Interviewer: How does a binder cover small nonpolar side chains while satisfying the arginines and aspartates around them? That is the problem at this largely helical site on an HPt domain-containing protein from Rhodobacterales.

The target sequence is MQQIAVLDIEEKVRLESDRLVELYAQLGETGAQDVVCRAMEELAVRLARIDEAFRTCKLSALHKGAKGLIGIAEQVGMQRLADVARDVCACAEDPDPVALGATMARLQRVGDRSLTAVWDLQDLSV

The starting minibinder, 66 residues long, is MTDDEIIEALEDIMIGVIRNFLENAPFMSPEEKARERKELNKKVKELEAIIPELMEIFAARRAARQ

Predicted structure:
Amino acid sequence: MQQIAVLDIEEKVRLESDRLVELYAQLGETGAQDVVCRAMEELAVRLARIDEAFRTCKLSALHKGAKGLIGIAEQVGMQRLADVARDVCACAEDPDPVALGATMARLQRVGDRSLTAVWDLQDLSV
Amino acid sequence: MTDDEIIEALEDIMIGVIRNFLENAPFMSPEEKARERKELNKKVKELEAIIPELMEIFAARRAARQ
Repeated sequence: MQQIAVLDIEEKVRLESDRLVELYAQLGETGAQDVVCRAMEELAVRLARIDEAFRTCKLSALHKGAKGLIGIAEQVGMQRLADVARDVCACAEDPDPVALGATMARLQRVGDRSLTAVWDLQDLSV
Repeated sequence: MTDDEIIEALEDIMIGVIRNFLENAPFMSPEEKARERKELNKKVKELEAIIPELMEIFAARRAARQ
């Protein structure tokens, strides 16, 4: 496996295919694609808000944003992103600046990779 | 092992240390928790310092390969 590409591709392929199958069954291909696109846009907005809250030391907004990100990431099958968002939430609840900073750096990296992977996979409408 | 796999492995180690502390913290005495948090912070700071430096090295290698 070309591990960088495979990890990114595996995260896309591992985007909980059961969730995608359920979406396609309920909404059809076009409807499922609309939901995924809207979720990607919302993920990008939430990641930006979480980053701003961290940079401005707004811990409550950071926690709320990270908690919301879990749901969206799970909706699109981005399990690793959801797991890291949970780590951020846990660090925000018992705040430790060092641990919070480390989990935030990981969240930013995983978030960027997850969005890039989905954009590349869809060969997207752009 | 690719550049990004190396970075991810280091981040996995760092996050694992953090998760282990958080999972065990409710079962620690206050003195144990303070000691373990100090060790946690030391390990995390060391890993956090390495990761960006390594990313810069990998980026420089990619640029040189064009």

Designer: None of these binders has been made or tested, so every structure and binding effect is a prediction. Each mutant is built on the baseline, the best design so far, and its mutations carry forward only if it scores above that baseline.

Interviewer: What happens with serine in place of Asn41, on the binder's second helix?

Designer: The mutant scores below the baseline. Asn41 rests against the target's Val98, and with serine there is no reliable bound structure. Serine may be too short to cover the valine.

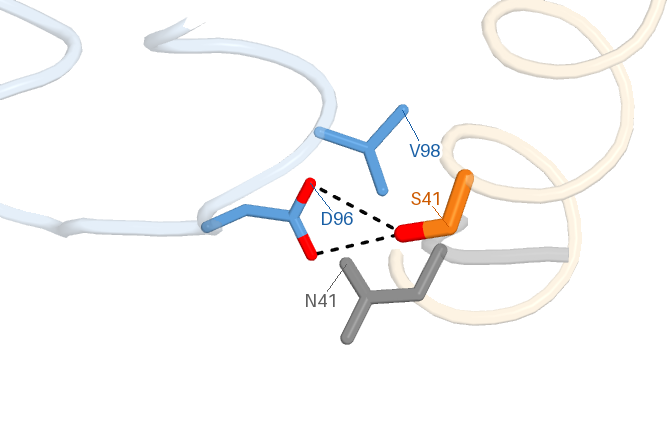
Serine in place of Asn41 near target Asp96 and Val98, with the old side chain gray, the new one orange and target residues blue. The close-ups each come from a single predicted structure, whose polar contacts are dashed; the discussion ignores those that don't recur across predictions.

Interviewer: And glutamate in place of Asn41, with lysine in place of Glu39 on the same helix?

Designer: That is expected to be a weaker binder. Glu39 has no lasting target contact, and the mutant's placement is uncertain. A carboxylate at position 41 might be unwelcome near target Val98 and Asp96, but neither mutation is isolated.

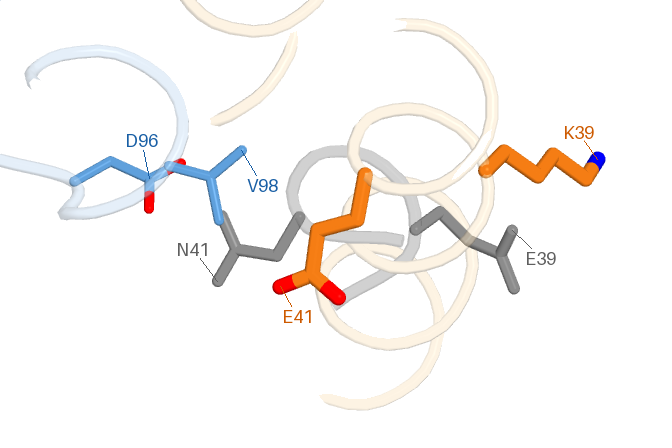
Glutamate in place of Asn41 and lysine in place of Glu39, with target Asp96 and Val98.

Interviewer: What about lysine in place of Asp12, on the first helix, with glutamine in place of Arg37, on the second?

Designer: Together they are predicted to diminish binding. Asp12 forms salt bridges with target Arg80 and Arg106, as Arg37 does with target Asp94 and Asp96. No dependable complex emerges, and either the reversed charge or the removed one could be responsible.

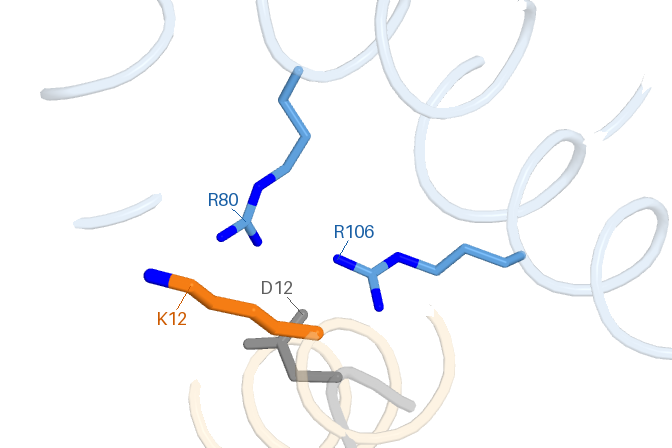
Lysine in place of Asp12, overlaid on the baseline pose beside target Arg80 and Arg106.

Interviewer: And glycine in place of Arg37, alone?

Designer: It scores below the baseline, with no clear binding arrangement. Glycine cannot reproduce arginine's pairing with target Asp94 and Asp96, and its flexibility may also loosen the helix.

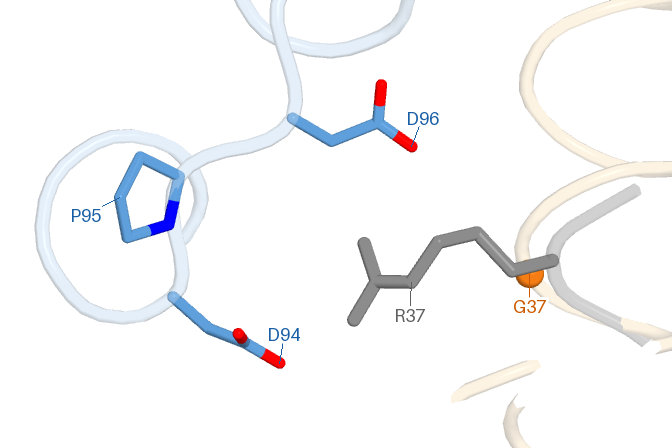
Glycine in place of Arg37, overlaid on the baseline pose beside target Asp94, Pro95 and Asp96.

Interviewer: What does aspartate in place of Glu11 do on the first helix?

Designer: It is predicted to diminish binding. Glu11 lies against target Arg106 and Arg109, pairing with their charges, and has a backbone hydrogen bond with Arg106. The mutant cannot be placed reliably. Since aspartate keeps the charge, its shorter reach or lower helix preference may be the cause.

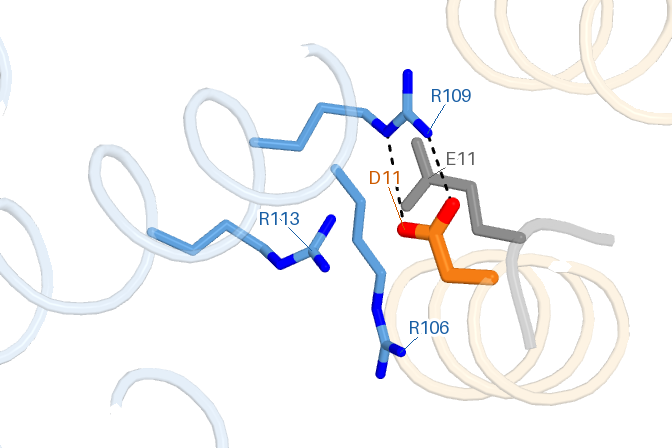
Aspartate in place of Glu11, with target Arg106, Arg109 and Arg113.

Interviewer: Further along that helix, how does arginine in place of Leu22 fare?

Designer: It scores about level with the baseline, so leucine stays. Leucine touches target Ala90. Arginine keeps that contact and hydrogen-bonds to the alanine's backbone, so its long carbon chain seems an adequate substitute.

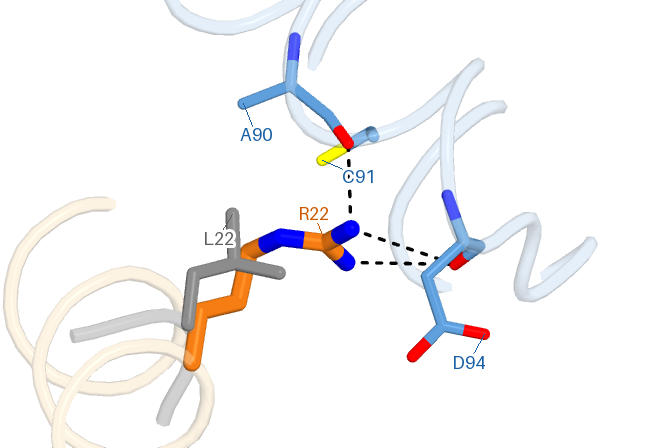
Arginine in place of Leu22, with target Ala90, Cys91 and Asp94.

Interviewer: And tryptophan in place of Ile18, a turn earlier?

Designer: A weaker binder is expected. Ile18 fits against target Ala99, whereas the mutant has no convincing docked position. The indole ring is probably too bulky where the helices approach closely.

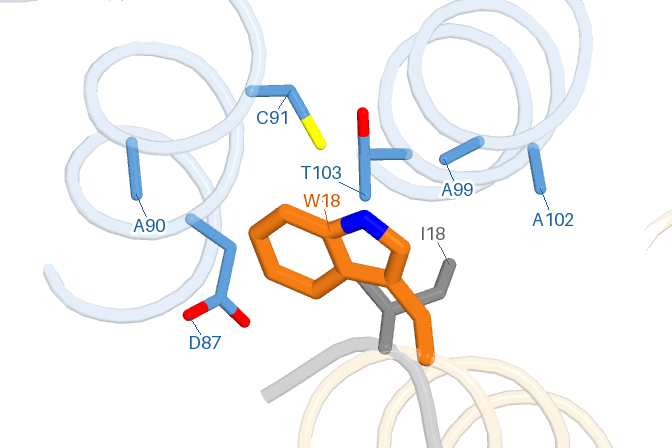
Tryptophan in place of Ile18, with target residues including Ala99, Ala102 and Thr103.

Interviewer: What about glutamine in place of Met14, also on the first helix?

Designer: This scores above the baseline and replaces it. Met14 sits against target Ala102, while glutamine only grazes Ala102 and Arg109. Elsewhere, binder Ile15 gains contact with target Asp87, and binder Ile51 with target Arg109. The benefit may come from letting other side chains settle.

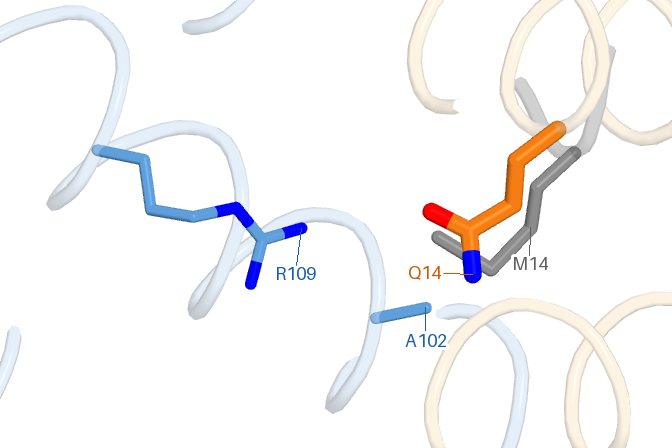
Glutamine in place of Met14, with target Ala102 and Arg109.

Interviewer: And lysine in place of Arg19 on that helix?

Designer: The mutation is predicted to diminish binding. Arg19 both lies against target Asp87 and forms a salt bridge with it, despite the nearby positive charge of target Arg106. Lysine keeps the bridge but loses the packing, suggesting that arginine's broad, flat end supplies more than charge.

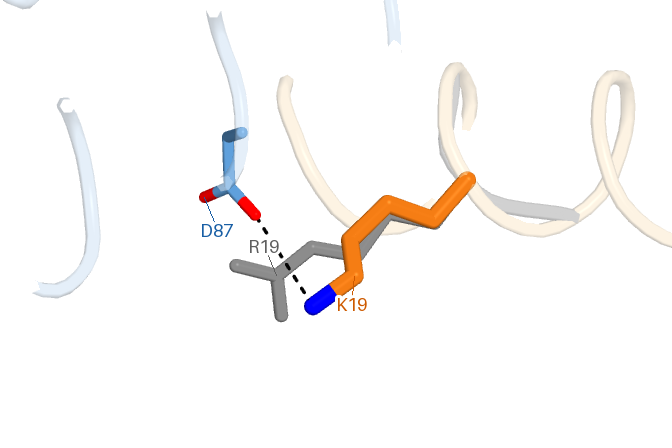
Lysine in place of Arg19 beside target Asp87, with the old binder overlaid on the new pose.

Interviewer: What comes of tryptophan in place of Arg37 with threonine in place of Asn41?

Designer: That mutant scores far below the baseline. Arg37 pairs with target Asp94 and Asp96, and Asn41 covers target Val98, but their replacements yield no trustworthy complex. Lost charge, added bulk and threonine's poor fit in helices could all contribute.

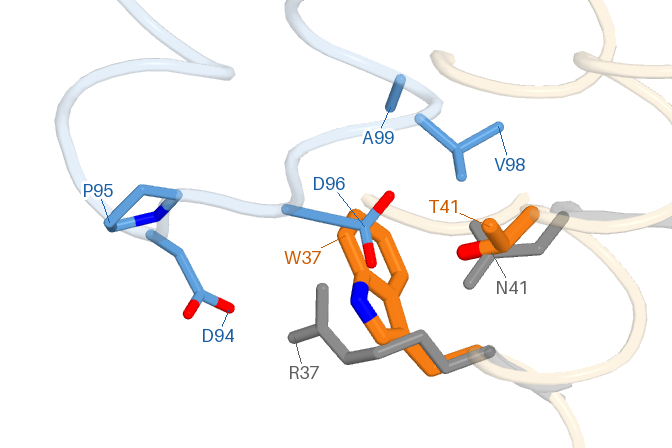
Tryptophan in place of Arg37 and threonine in place of Asn41, overlaid on the baseline pose near target Asp94, Asp96 and Val98.

Interviewer: Back on the first helix, what about glutamine in place of Ile15?

Designer: It is expected to be a much stronger binder and becomes the baseline. Like isoleucine, glutamine contacts target Asp87 and Arg106, but it adds a hydrogen bond to Arg106. Binder Glu48 gains contact with target Ala102, while binder Asp12 loses its bridge to Arg106. A bulky hydrocarbon may be poorly suited to lying between these charged groups.

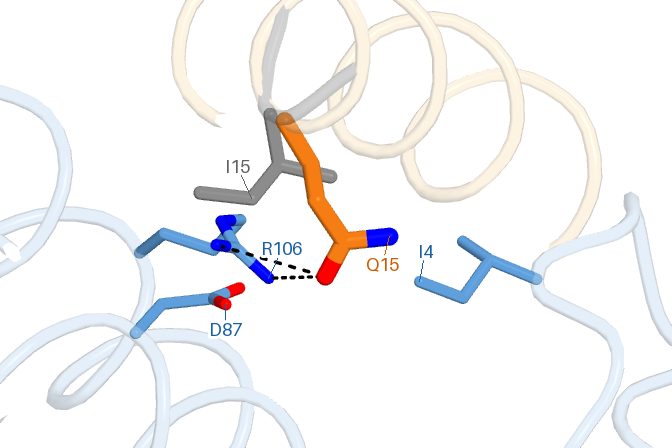
Glutamine in place of Ile15 near target Ile4, Asp87 and Arg106, with the old binder overlaid on the new pose.

Interviewer: And lysine in place of Leu22?

Designer: That is predicted to diminish binding sharply. In this baseline, leucine covers target Ala90 and Cys91. Lysine keeps Cys91 but leaves Ala90 and hydrogen-bonds to the backbone of target Asp94. Binder Lys33 loses its bridge to Asp94, and binder Gln15 its hydrogen bond to target Arg106, although binder Asp12 pairs with Arg106 again. The tolerated arginine retains Ala90, so that contact may matter, though the baselines differ.

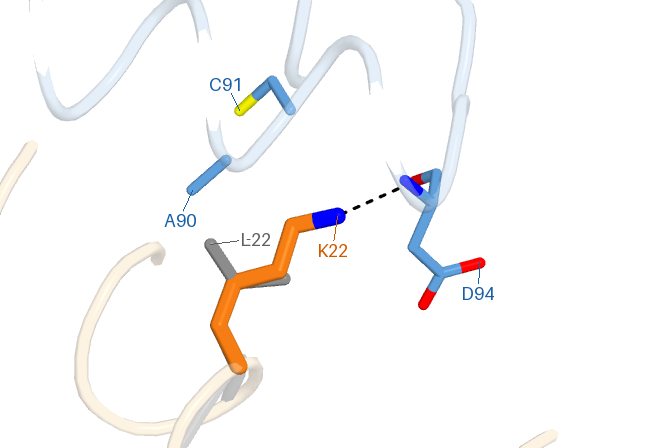
Lysine in place of Leu22, with target Ala90, Cys91 and Asp94.

Interviewer: How about tyrosine in place of Glu5, early in the first helix, with tyrosine in place of Arg37?

Designer: A far weaker binder is expected. Glu5 touches the target's Asp8 and Ile9, with like charges close together, while Arg37 pairs with target Asp96. The mutant's bound structure is uncertain. Losing arginine fits the other results at position 37, but Tyr5 may contribute too.

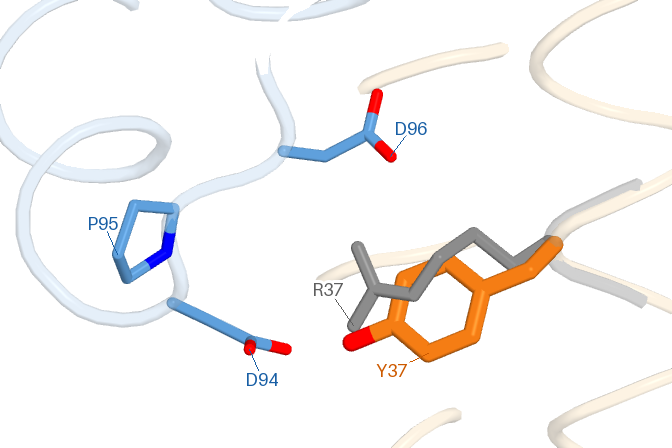
Tyrosine in place of Arg37, overlaid on the baseline pose beside target Asp94, Pro95 and Asp96.

Interviewer: On the second helix, what about leucine in place of Lys45 with asparagine in place of Pro52?

Designer: The pair is predicted to boost binding, and both carry forward. Leucine meets target Val98, as lysine does. Pro52 has no consistent target contact, whereas asparagine brushes target Arg109, against which binder Glu11 also gains packing. Leucine may suit the valine better, and removing proline may steady the helix, but their effects cannot be separated.

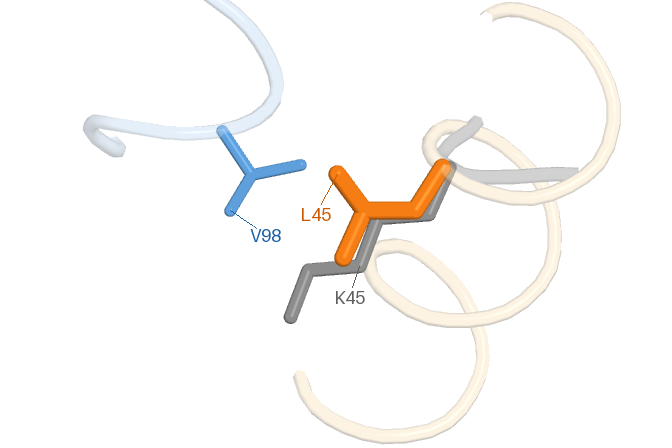
Leucine in place of Lys45, with target Val98.

Interviewer: And alanine in place of Gln15?

Designer: It scores above the baseline and is kept. Here Gln15 rests on target Asp87 and hydrogen-bonds to target Thr103. Alanine hardly reaches target Asp87 and Arg106, while binder Asn41 gains a hydrogen bond to target Asp96. Glutamine's hydrogen bond therefore looks dispensable. Both replacements for isoleucine remove branching near the backbone and favor helices, which may explain their advantage.

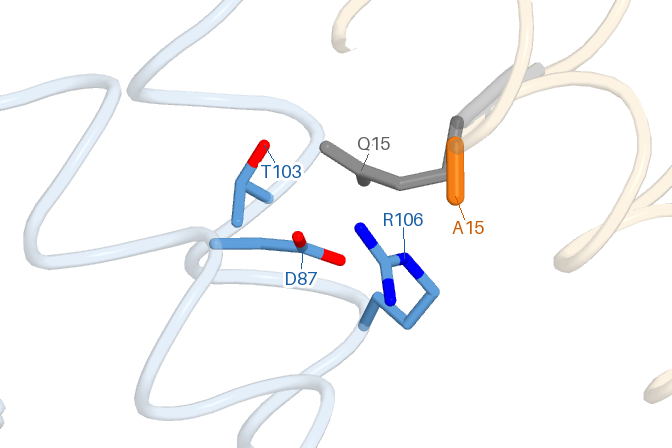
Alanine in place of Gln15, with target Asp87, Thr103 and Arg106.

Interviewer: What does arginine in place of Asn41 do?

Designer: Predicted binding is essentially unchanged, so asparagine stays. Arginine keeps the contact with target Val98 and trades the hydrogen bond to target Asp96 for packing and a salt bridge. Either side chain apparently serves both neighbors.

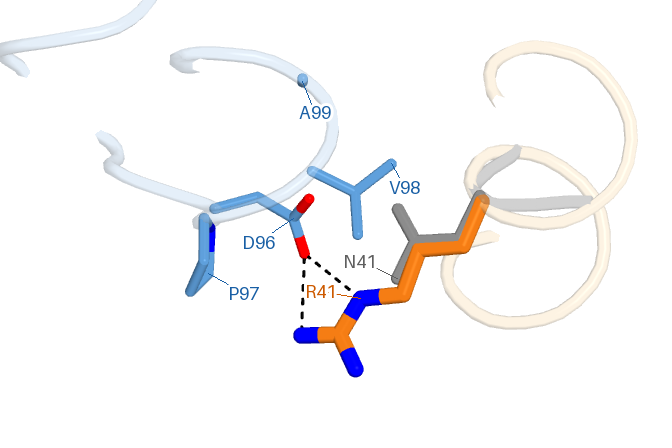
Arginine in place of Asn41, with target Asp96, Pro97, Val98 and Ala99.

Interviewer: Which design ranks highest overall?

Designer: The one carrying Gln14, Ala15, Leu45 and Asn52, which scores far above the start.

Its sequence is MTDDEIIEALEDIQAGVIRNFLENAPFMSPEEKARERKELNKKVLELEAIINELMEIFAARRAARQ

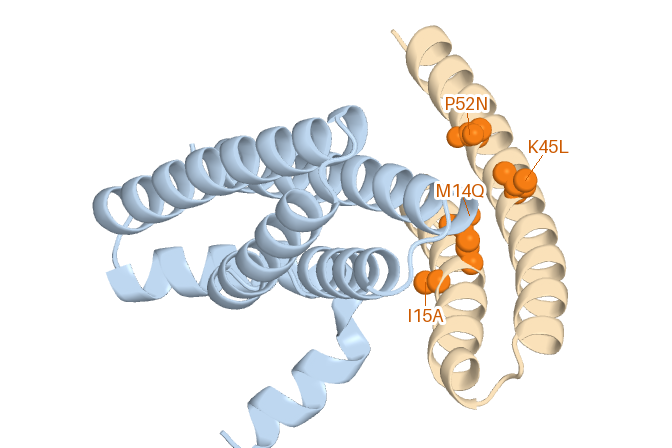
The whole final complex, with the target pale blue, the binder pale orange and side chains that differ from the start as orange spheres.

Interviewer: So what does this target want from a binder?

Designer: The predictions favor matched charges around a close nonpolar fit. Acidic binder residues Glu8, Glu11, Asp12 and Glu48 pair with the target's patch of Arg80, Arg109 and Arg113, with glutamate preferred to aspartate at position 11. Binder Arg19 meets target Asp87, while binder Lys33 and Arg37 engage the loop carrying target Asp94 and Asp96.

Binder Ile18 and Leu22 cover target Ala99, Ala90 and Cys91, and binder Asn41, Val44 and Leu45 surround target Val98. The predictions also favor glutamine over methionine at binder position 14, small alanine at 15, and Leu45 together with Asn52. They argue against tryptophan at 18, lysine at 19 or 22, shortening Asn41 to serine, and giving up Arg37.